Side-chain swaps in a nanobody designed against ribosomal protein uS15

The target is small ribosomal subunit protein uS15 from Ureaplasma urealyticum serovar 10.

Target sequence: MAVSKQQKHDLTVKFGGSASNTGKTEVQVAILSAEIDSLTTHMIENKKDKASKRGLYKKVAQRKKLLSYLQRVDIERYRALIKELNLRG

Starting nanobody, numbered sequentially rather than by an antibody scheme: QVQLVESGGGLVQAGGSLRLSCAASGSTSGIIIMGWYRQAPGKERELVAAIQLDGPVTYYADSVKGRFTISRDNAKNTVYLQMNSLKPEDTAVYYCAADDLAILEEYWGQGTQVTVSS

Backbone model:
């Protein structure tokens, strides 16, 4: 897995406030973003790997769903998260 | 579907700087990576730099590290290549490219000429 157990732990603490808060939307988006970043690096280096491109797009779609939910229920948390993660919105 | 328009090329003396722009228009939601390639006469097209549109990932070819910087302006759907400390060997046609992961297609601009004189 491109995102390590330690990375997931650190992201959970950073975005969730504690290592146990794994269900918080911001935590899920942050972990997914790290997975997307890792796959993006792979894709740049292996442009002919179409299975990787499909997997990457699937994760991007999953992140968009979570962000749409957050935007609907709490616009201020949404704005803070997209700014922190440098997302197009 | 997606159109890419490059600008900012031209003639510059060695040691000088240029900034290339690539504006994307059309159905851009599936594009998550954009980049710059270059092709000098008699040579193969090579990837120069790439940038993730939603995140921090960038890539630079070894030949341009420390001299070129890729950046983006999401509000304008535009990617930039700041080229500093230019050398005659940087002379090439520079092409903007984008990967649309939703349909697994690549888009290319028409290219912009960069010429570095000694």
């Amino acid at each position: 897995m491109a995102v390590s157990k330690q990375q997931k732990h650190d992201l959970t603490v950073k975005f969730g406030g504690s290592a146990s808060n794994t269900g918080k939307t911001e935590v899920q988006v942050a972990i997914l973003s790290a997975e997307i970043d890792s796959l993006t690096t792979h894709m740049i280096e292996n442009k002919k790997d179409k299975a990787s491109k499909r997997g990457l797009y699937k994760k991007v779609a999953q992140r968009k769903k979570l962000l749409s939910y957050l935007q609907r229920v709490d616009i201020e948390r949404y704005r803070a998260l997209i700014k922190e993660l440098n997302l197009r919105g | 579907q997606v159109q890419l328009v490059e600008s900012g090329g031209g003639l510059v003396q060695a040691g000088g700087s240029l900034r290339l722009s690539c504006a994307a228009s059309g159905s851009t939601s599936g594009i998550i990576i954009m980049g710059w390639y270059r092709q000098a006469p008699g040579k193969e097209r090579e990837l120069v730099a790439a940038i993730q549109l939603d995140g921090p990932v960038t890539y630079y070819a070894d030949s341009v590290k420390g001299r070129f910087t890729i950046s983006r302006d999401n509000a304008k759907n535009t990617v930039y290549l700041q080229m500093n400390s230019l050398k005659p060997e940087d002379t090439a046609v520079y092409y903007c490219a984008a990967d649309d992961l939703a349909i697994l297609e690549e888009y290319w601009g028409q290219g912009t000429q960069v010429t570095v004189s000694s």

All structures and effects on binding reported here come from computation, and none is measured in an experiment.

Step 1. The binder swaps I32R, D54N and D99Y together score far below the starting design. Originally, I32 in CDR1 rests against target L56 and V60, D54 in CDR2 forms a salt bridge with target R88, and D99 in CDR3 forms another with target K47. The variant puts a charge beside a hydrophobic patch and removes both acids. It yields no reliable pose, so the loss cannot be traced to one swap, and the start remains the working design.

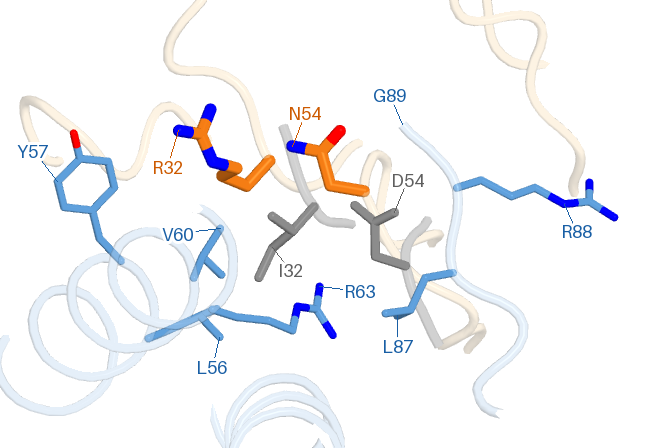
Binder swaps D54N and I32R near target L56, V60, R63 and R88, with old side chains in gray, new ones in orange and target residues in blue. Each close-up shows one of several predicted models, with close polar atoms joined by dashes; only those that persist from model to model count as bonds in the text.

Step 2. With V57T in CDR2 and A102S in CDR3, the predicted effect is negative. Binder V57 lies against target D37 and T40, whereas the similarly shaped but more polar threonine only grazes that helix. S102 keeps the alanine's contact with target Y57. Looser packing at binder position 57 is the more visible change and a plausible cause. Neither swap is kept.

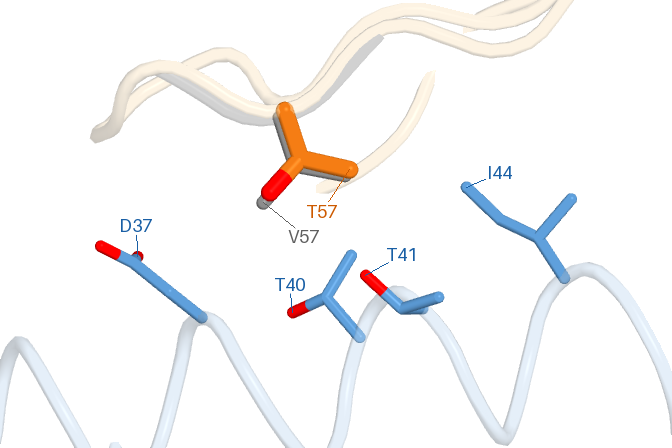
Binder swap V57T beside target D37, T40, T41 and I44.

Step 3. Combining Q52Y and L53A in CDR2 with L101V in CDR3 has a strongly negative predicted effect. In the working design, Q52 hydrogen-bonds to target D37 and T40, L53 leans on target R88, and L101 nestles among target M43, K53, L56 and Y57. The swaps replace a flexible amide with a rigid ring and shorten both leucines. No dependable pose remains to show which matters most, and all are discarded.

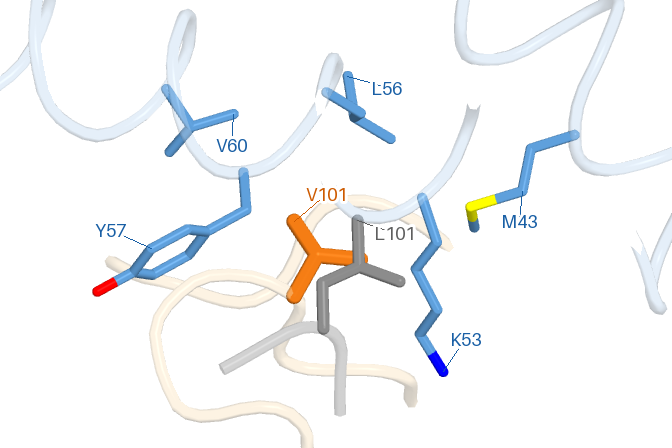
Binder swap L101V with target M43, K53, L56, Y57 and V60.

Step 4. The tyrosine swaps I31Y, Q52Y and D54Y score far below the working design. Binder I31, in CDR1, hydrogen-bonds to target R88 through its backbone, while Q52 and D54 make their polar contacts through side chains that tyrosine cannot closely mimic. Again the model finds no convincing placement, and the variant is dropped. Sharing Q52Y with step 3 makes that swap a suspect, though the added bulk of the other rings could also contribute.

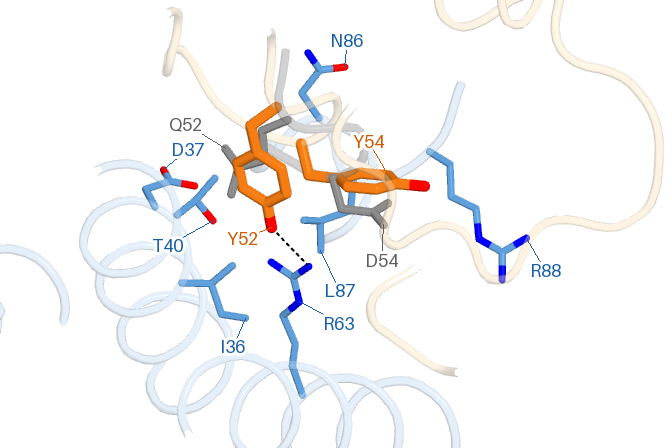
Binder swaps Q52Y and D54Y near target D37, T40, R63 and R88.

Step 5. For I32L, Y59I and D99R, the predicted effect is negative. Binder L32 holds on to target V60 but leaves L56, while I59 in CDR2 preserves the tyrosine's contact with target I44 and adds T41. R99 faces target K47 with a like charge and forfeits the salt bridge. The hydrogen bond from binder framework residue Y37 to that lysine also disappears, as does the contact of binder L101 with target Y57. Charge repulsion is a reasonable, unproven explanation, and the working design stands.

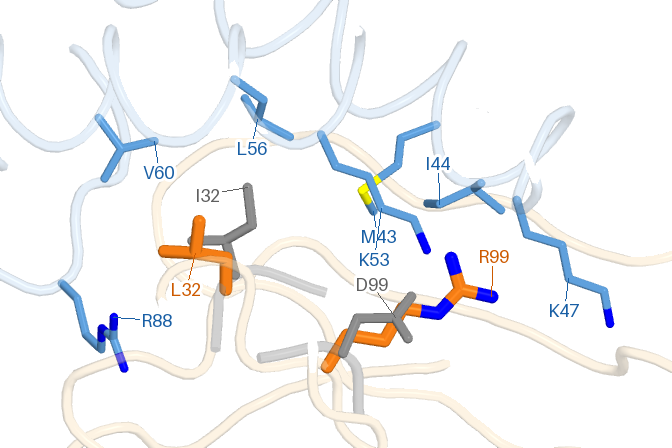
Binder swaps I32L and D99R with target K47, K53, L56 and V60.

Step 6. Q52L paired with I103T scores far below the working design. Leucine cannot make the glutamine's hydrogen bonds to target D37 and T40, and it merely brushes target I36 and T40. The pose shifts: binder D54 gains a salt bridge to target R63, but binder I31 and L53 lose target R88, and binder I33 loses target I44. Position 103 in CDR3 has no lasting contact in either form, which suggests that Q52 helps hold the nanobody in register. Both swaps are set aside.

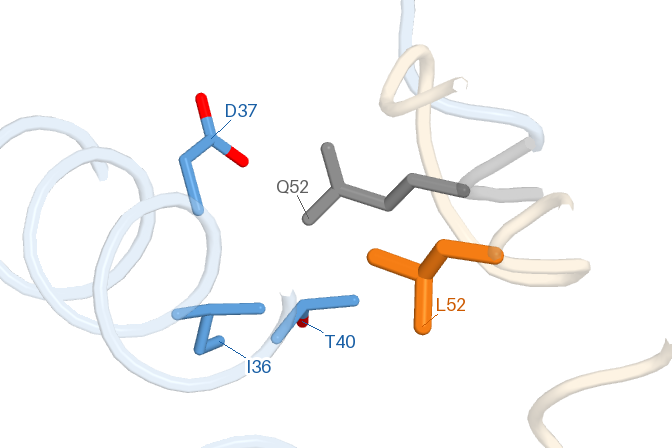
Binder swap Q52L beside target I36, D37 and T40.

Step 7. The swaps I32W, I33F and P56H have a neutral predicted effect. In CDR1, W32 spreads across target T40, M43 and L56, partly covering the surface that I33 used to occupy, while F33 retains only a glancing contact with target K47. In CDR2, H56 lies against target L85 and N86, where the proline touched D37. Binder D99 gains a salt bridge to target K53, and binder L101 loses target M43. Gains and losses appear to cancel, so nothing is carried forward.

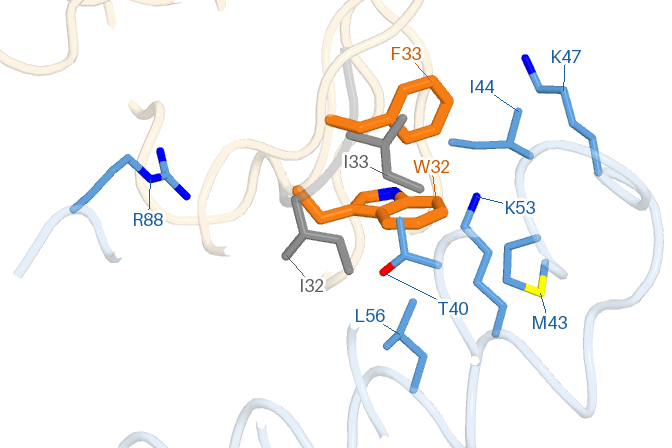
Binder swaps I32W and I33F with target T40, M43, I44, K47 and L56.

Step 8. With Y59L and L101F, the design scores about level with the working design. Binder L59 still covers target I44 and also reaches E45. F101 sits among the same target residues as the leucine, M43, K53, L56 and Y57, so this site seems to have room for a ring. Elsewhere, binder D54 gains a salt bridge to target R63, while binder I31 and L53 release target R88. The working design is unchanged.

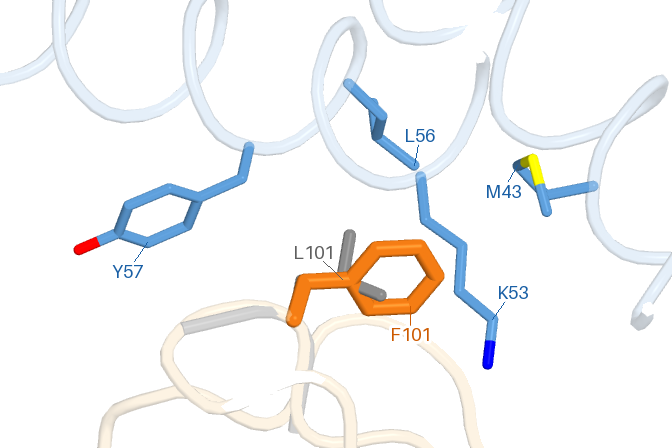
Binder swap L101F among target M43, K53, L56 and Y57.

Step 9. P56I with D99E leaves the predicted binding essentially unchanged. The longer acid at binder position 99 keeps the salt bridge to target K47, adds one to K53 and lies against M43. Binder I56, however, scarcely reaches target D37, against which the proline fitted. A gain at one site may offset a loss at the other, or both may matter little. The pair is not adopted.

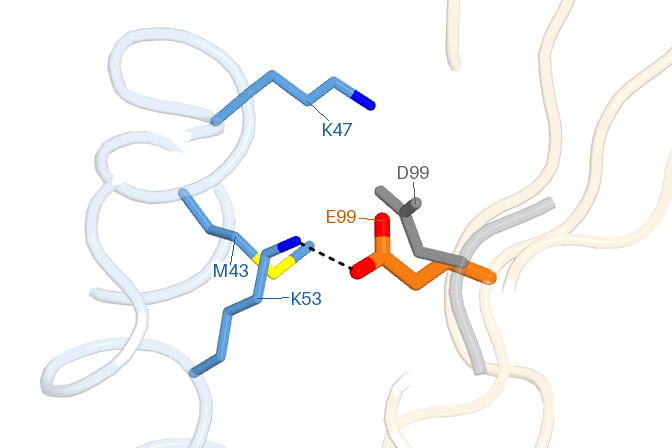
Binder swap D99E with target M43, K47 and K53.

Step 10. The CDR2 swaps L53G and V57T score below the working design. Glycine has no side chain to lay along target R88, and that arginine also loses its salt bridge to binder D54 and its hydrogen bond to binder I31. Binder T57 now hydrogen-bonds to target D37 but gives up the valine's packing. Together with step 2, this suggests that a hydroxyl is a poor trade for the methyl group there, although glycine may also loosen the loop. Neither swap is retained.

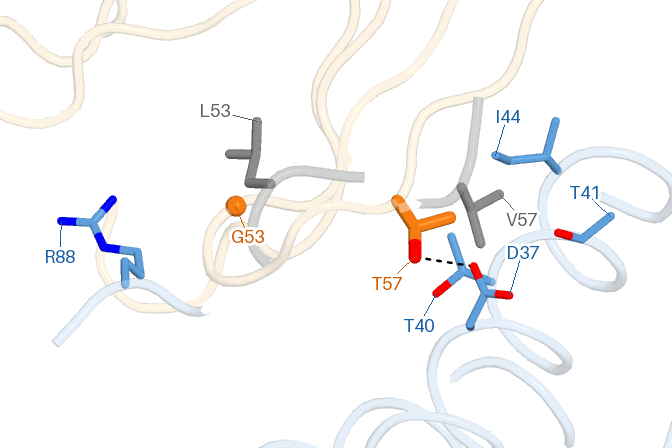
Binder swaps V57T and L53G with target D37, T40 and R88.

Step 11. When I32R accompanies L101F, the predicted effect is strongly negative. Binder R32 touches target V60 but not L56, and both F101 and binder I33 are out of contact with target M43. New salt bridges from binder D54 to target R63 and from binder D99 to target K53 do not compensate. Since L101F is tolerated in step 8, the arginine is the likelier cause, perhaps because its charge suits this hydrophobic patch poorly. The variant is rejected.

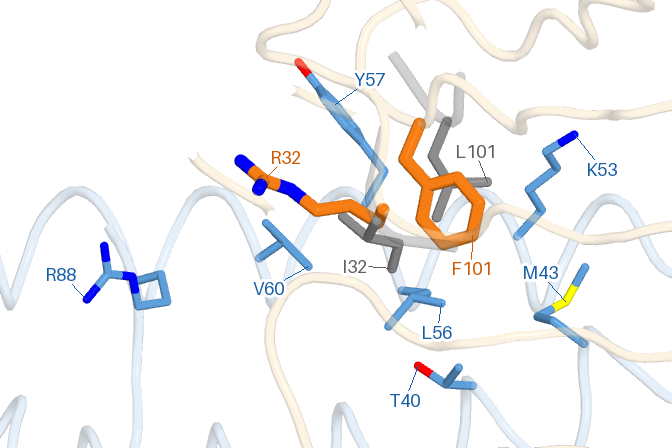
Binder swaps L101F and I32R with target M43, K53, L56, Y57 and V60.

Step 12. I33V together with E105K scores above the working design. The smaller V33 stays against target M43 and I44 and gives up T40, while binder D54 picks up a contact with target L87. Position 105 in CDR3 makes no persistent contact as either glutamate or lysine. The contacts do not clearly explain the gain, and either swap could be responsible. Both enter the working design.

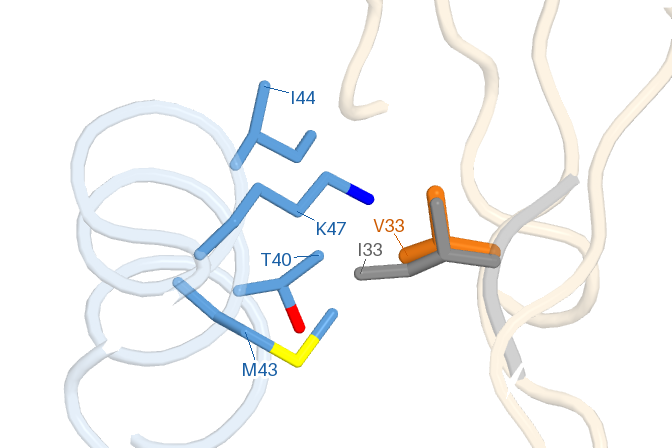
Binder swap I33V beside target T40, M43, I44 and K47.

Step 13. Against this updated design, V33F and Q52T have a strongly negative predicted effect. Binder F33 touches target M43 but loses I44, as does nearby binder A50 its contact with that isoleucine. T52 no longer hydrogen-bonds to target D37 and hardly meets T40, probably because it is too short. Phenylalanine at position 33 is part of a neutral combination in step 7, whereas each replacement of Q52 accompanies a large drop, making Q52T the stronger suspect. V33 and Q52 stay.

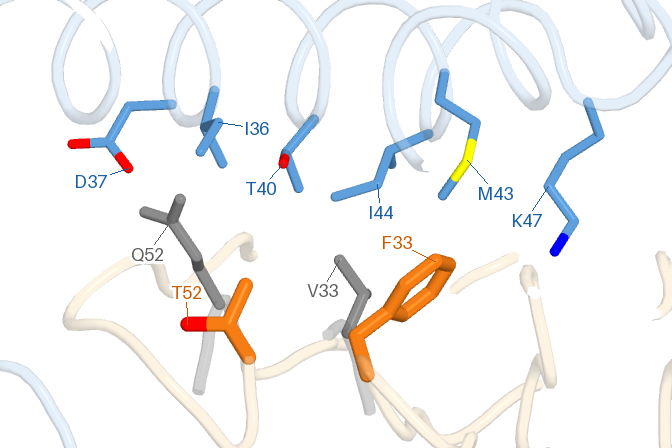
Binder swaps V33F and Q52T with target D37, T40, M43 and I44.

Step 14. The variant carrying G55H and L101I scores below the working design. In CDR2, H55 adds hydrogen bonds to target D37 and the backbone of L85, and packs against N86 and L87, where glycine made little contact. Yet binder Q52 loses its packing on target T40, and binder L53 leaves target R88. I101 trades target M43 and K53 for V60 while keeping L56 and Y57. Either a displaced CDR2 or a poorer fit of the beta-branched isoleucine could outweigh the new bonds, and both swaps are dropped.

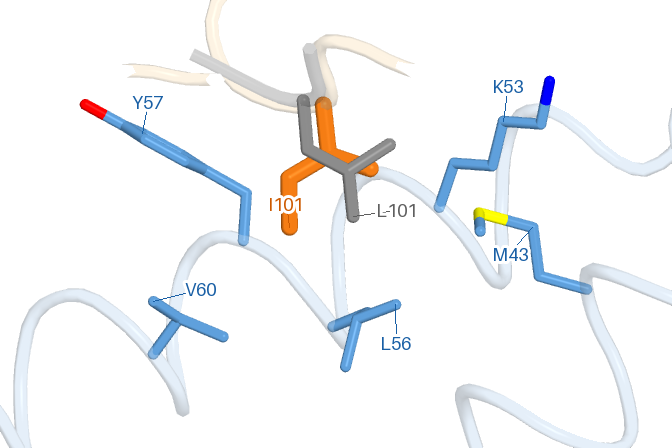
Binder swap L101I with target M43, K53, L56, Y57 and V60.

Step 15. For D54N with A102R, the predicted effect is positive. Binder N54 gives up the salt bridge to target R88 and only skims R63, L87 and R88, while R102 lies against target Y57 as the alanine did. Binder I31 and L53 also lose target R88, and framework R72 loses a hydrogen bond to the backbone of target N86. Arginine can stack well on an aromatic ring, but these contacts, mostly losses, do not account for the improvement. Both swaps are carried forward, so D54N alone is unlikely to explain step 1.

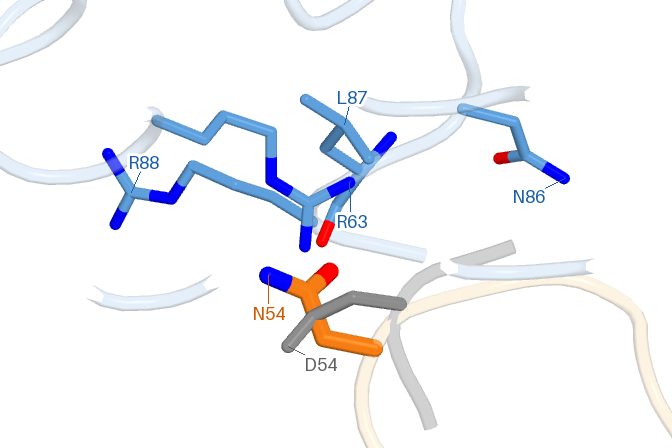
Binder swap D54N near target R63, N86, L87 and R88.

Step 16. T58I, D99E and L104M together score above the working design. Binder E99 packs against target K53 and forms a salt bridge with it, replacing the aspartate's link to K47. In CDR3, M104 contacts target K53 and R54 just as the leucine did, and position 58 in CDR2 stays clear of the target. The glutamate's longer reach may help, but D99E is also in the neutral pair of step 9 and cannot take sole credit. All three swaps are kept.

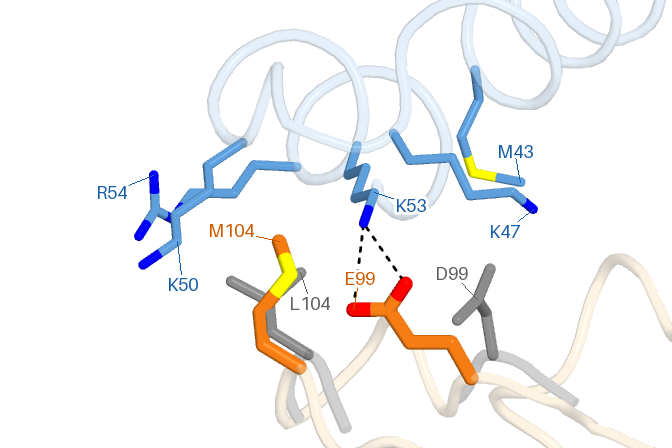
Binder swaps L104M and D99E with target M43, K47, K53 and R54.

The design from step 16 is the best overall and scores far above the start, with a confidently predicted interface. It carries I33V, D54N, T58I, D99E, A102R, L104M and E105K.

Final sequence: QVQLVESGGGLVQAGGSLRLSCAASGSTSGIIVMGWYRQAPGKERELVAAIQLNGPVIYYADSVKGRFTISRDNAKNTVYLQMNSLKPEDTAVYYCAAEDLRIMKEYWGQGTQVTVSS

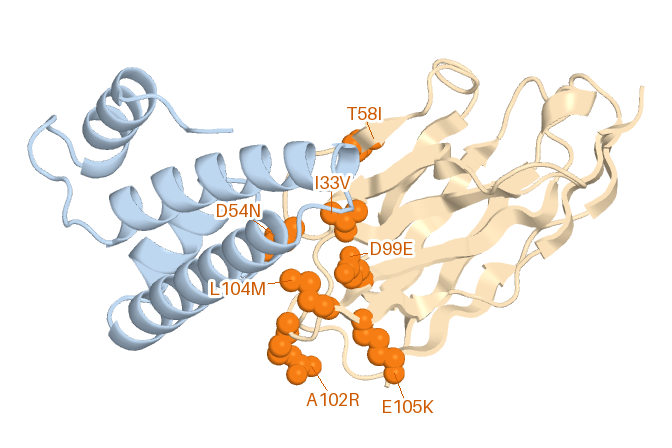
The whole final complex, with the target in pale blue, the binder in pale orange and side chains that differ from the start as orange spheres.

The predictions favor a binder that covers the target's helical face with nonpolar side chains and places polar partners at its charged residues, though no swap is tested alone. The clearest preference is for glutamine at binder position 52, hydrogen-bonded to target D37 and packed on T40. Around it, the favored design has V57 on target D37 and T40, V33 on target M43 and I44, and a hydrophobic residue at position 59 on I44. Binder I32 covers target V60, and L101 fills the site formed by target M43, K53, L56 and Y57, where phenylalanine can also fit.

For the target's lysines, the predictions favor an acid at binder position 99, with binder Y37 hydrogen-bonding to target K47. Binder R102 and M104 supply long side chains against target Y57, K53 and R54. Target R88 appears not to need a salt bridge, since neutral binder N54 packs against it and hydrogen-bonds to its backbone in the final model. The changes to avoid, each seen only in lower-scoring combinations, are replacement of binder Q52, arginine at 32, shortening of L53, threonine at 57, loss of the acid at 99 and beta-branched residues at 101.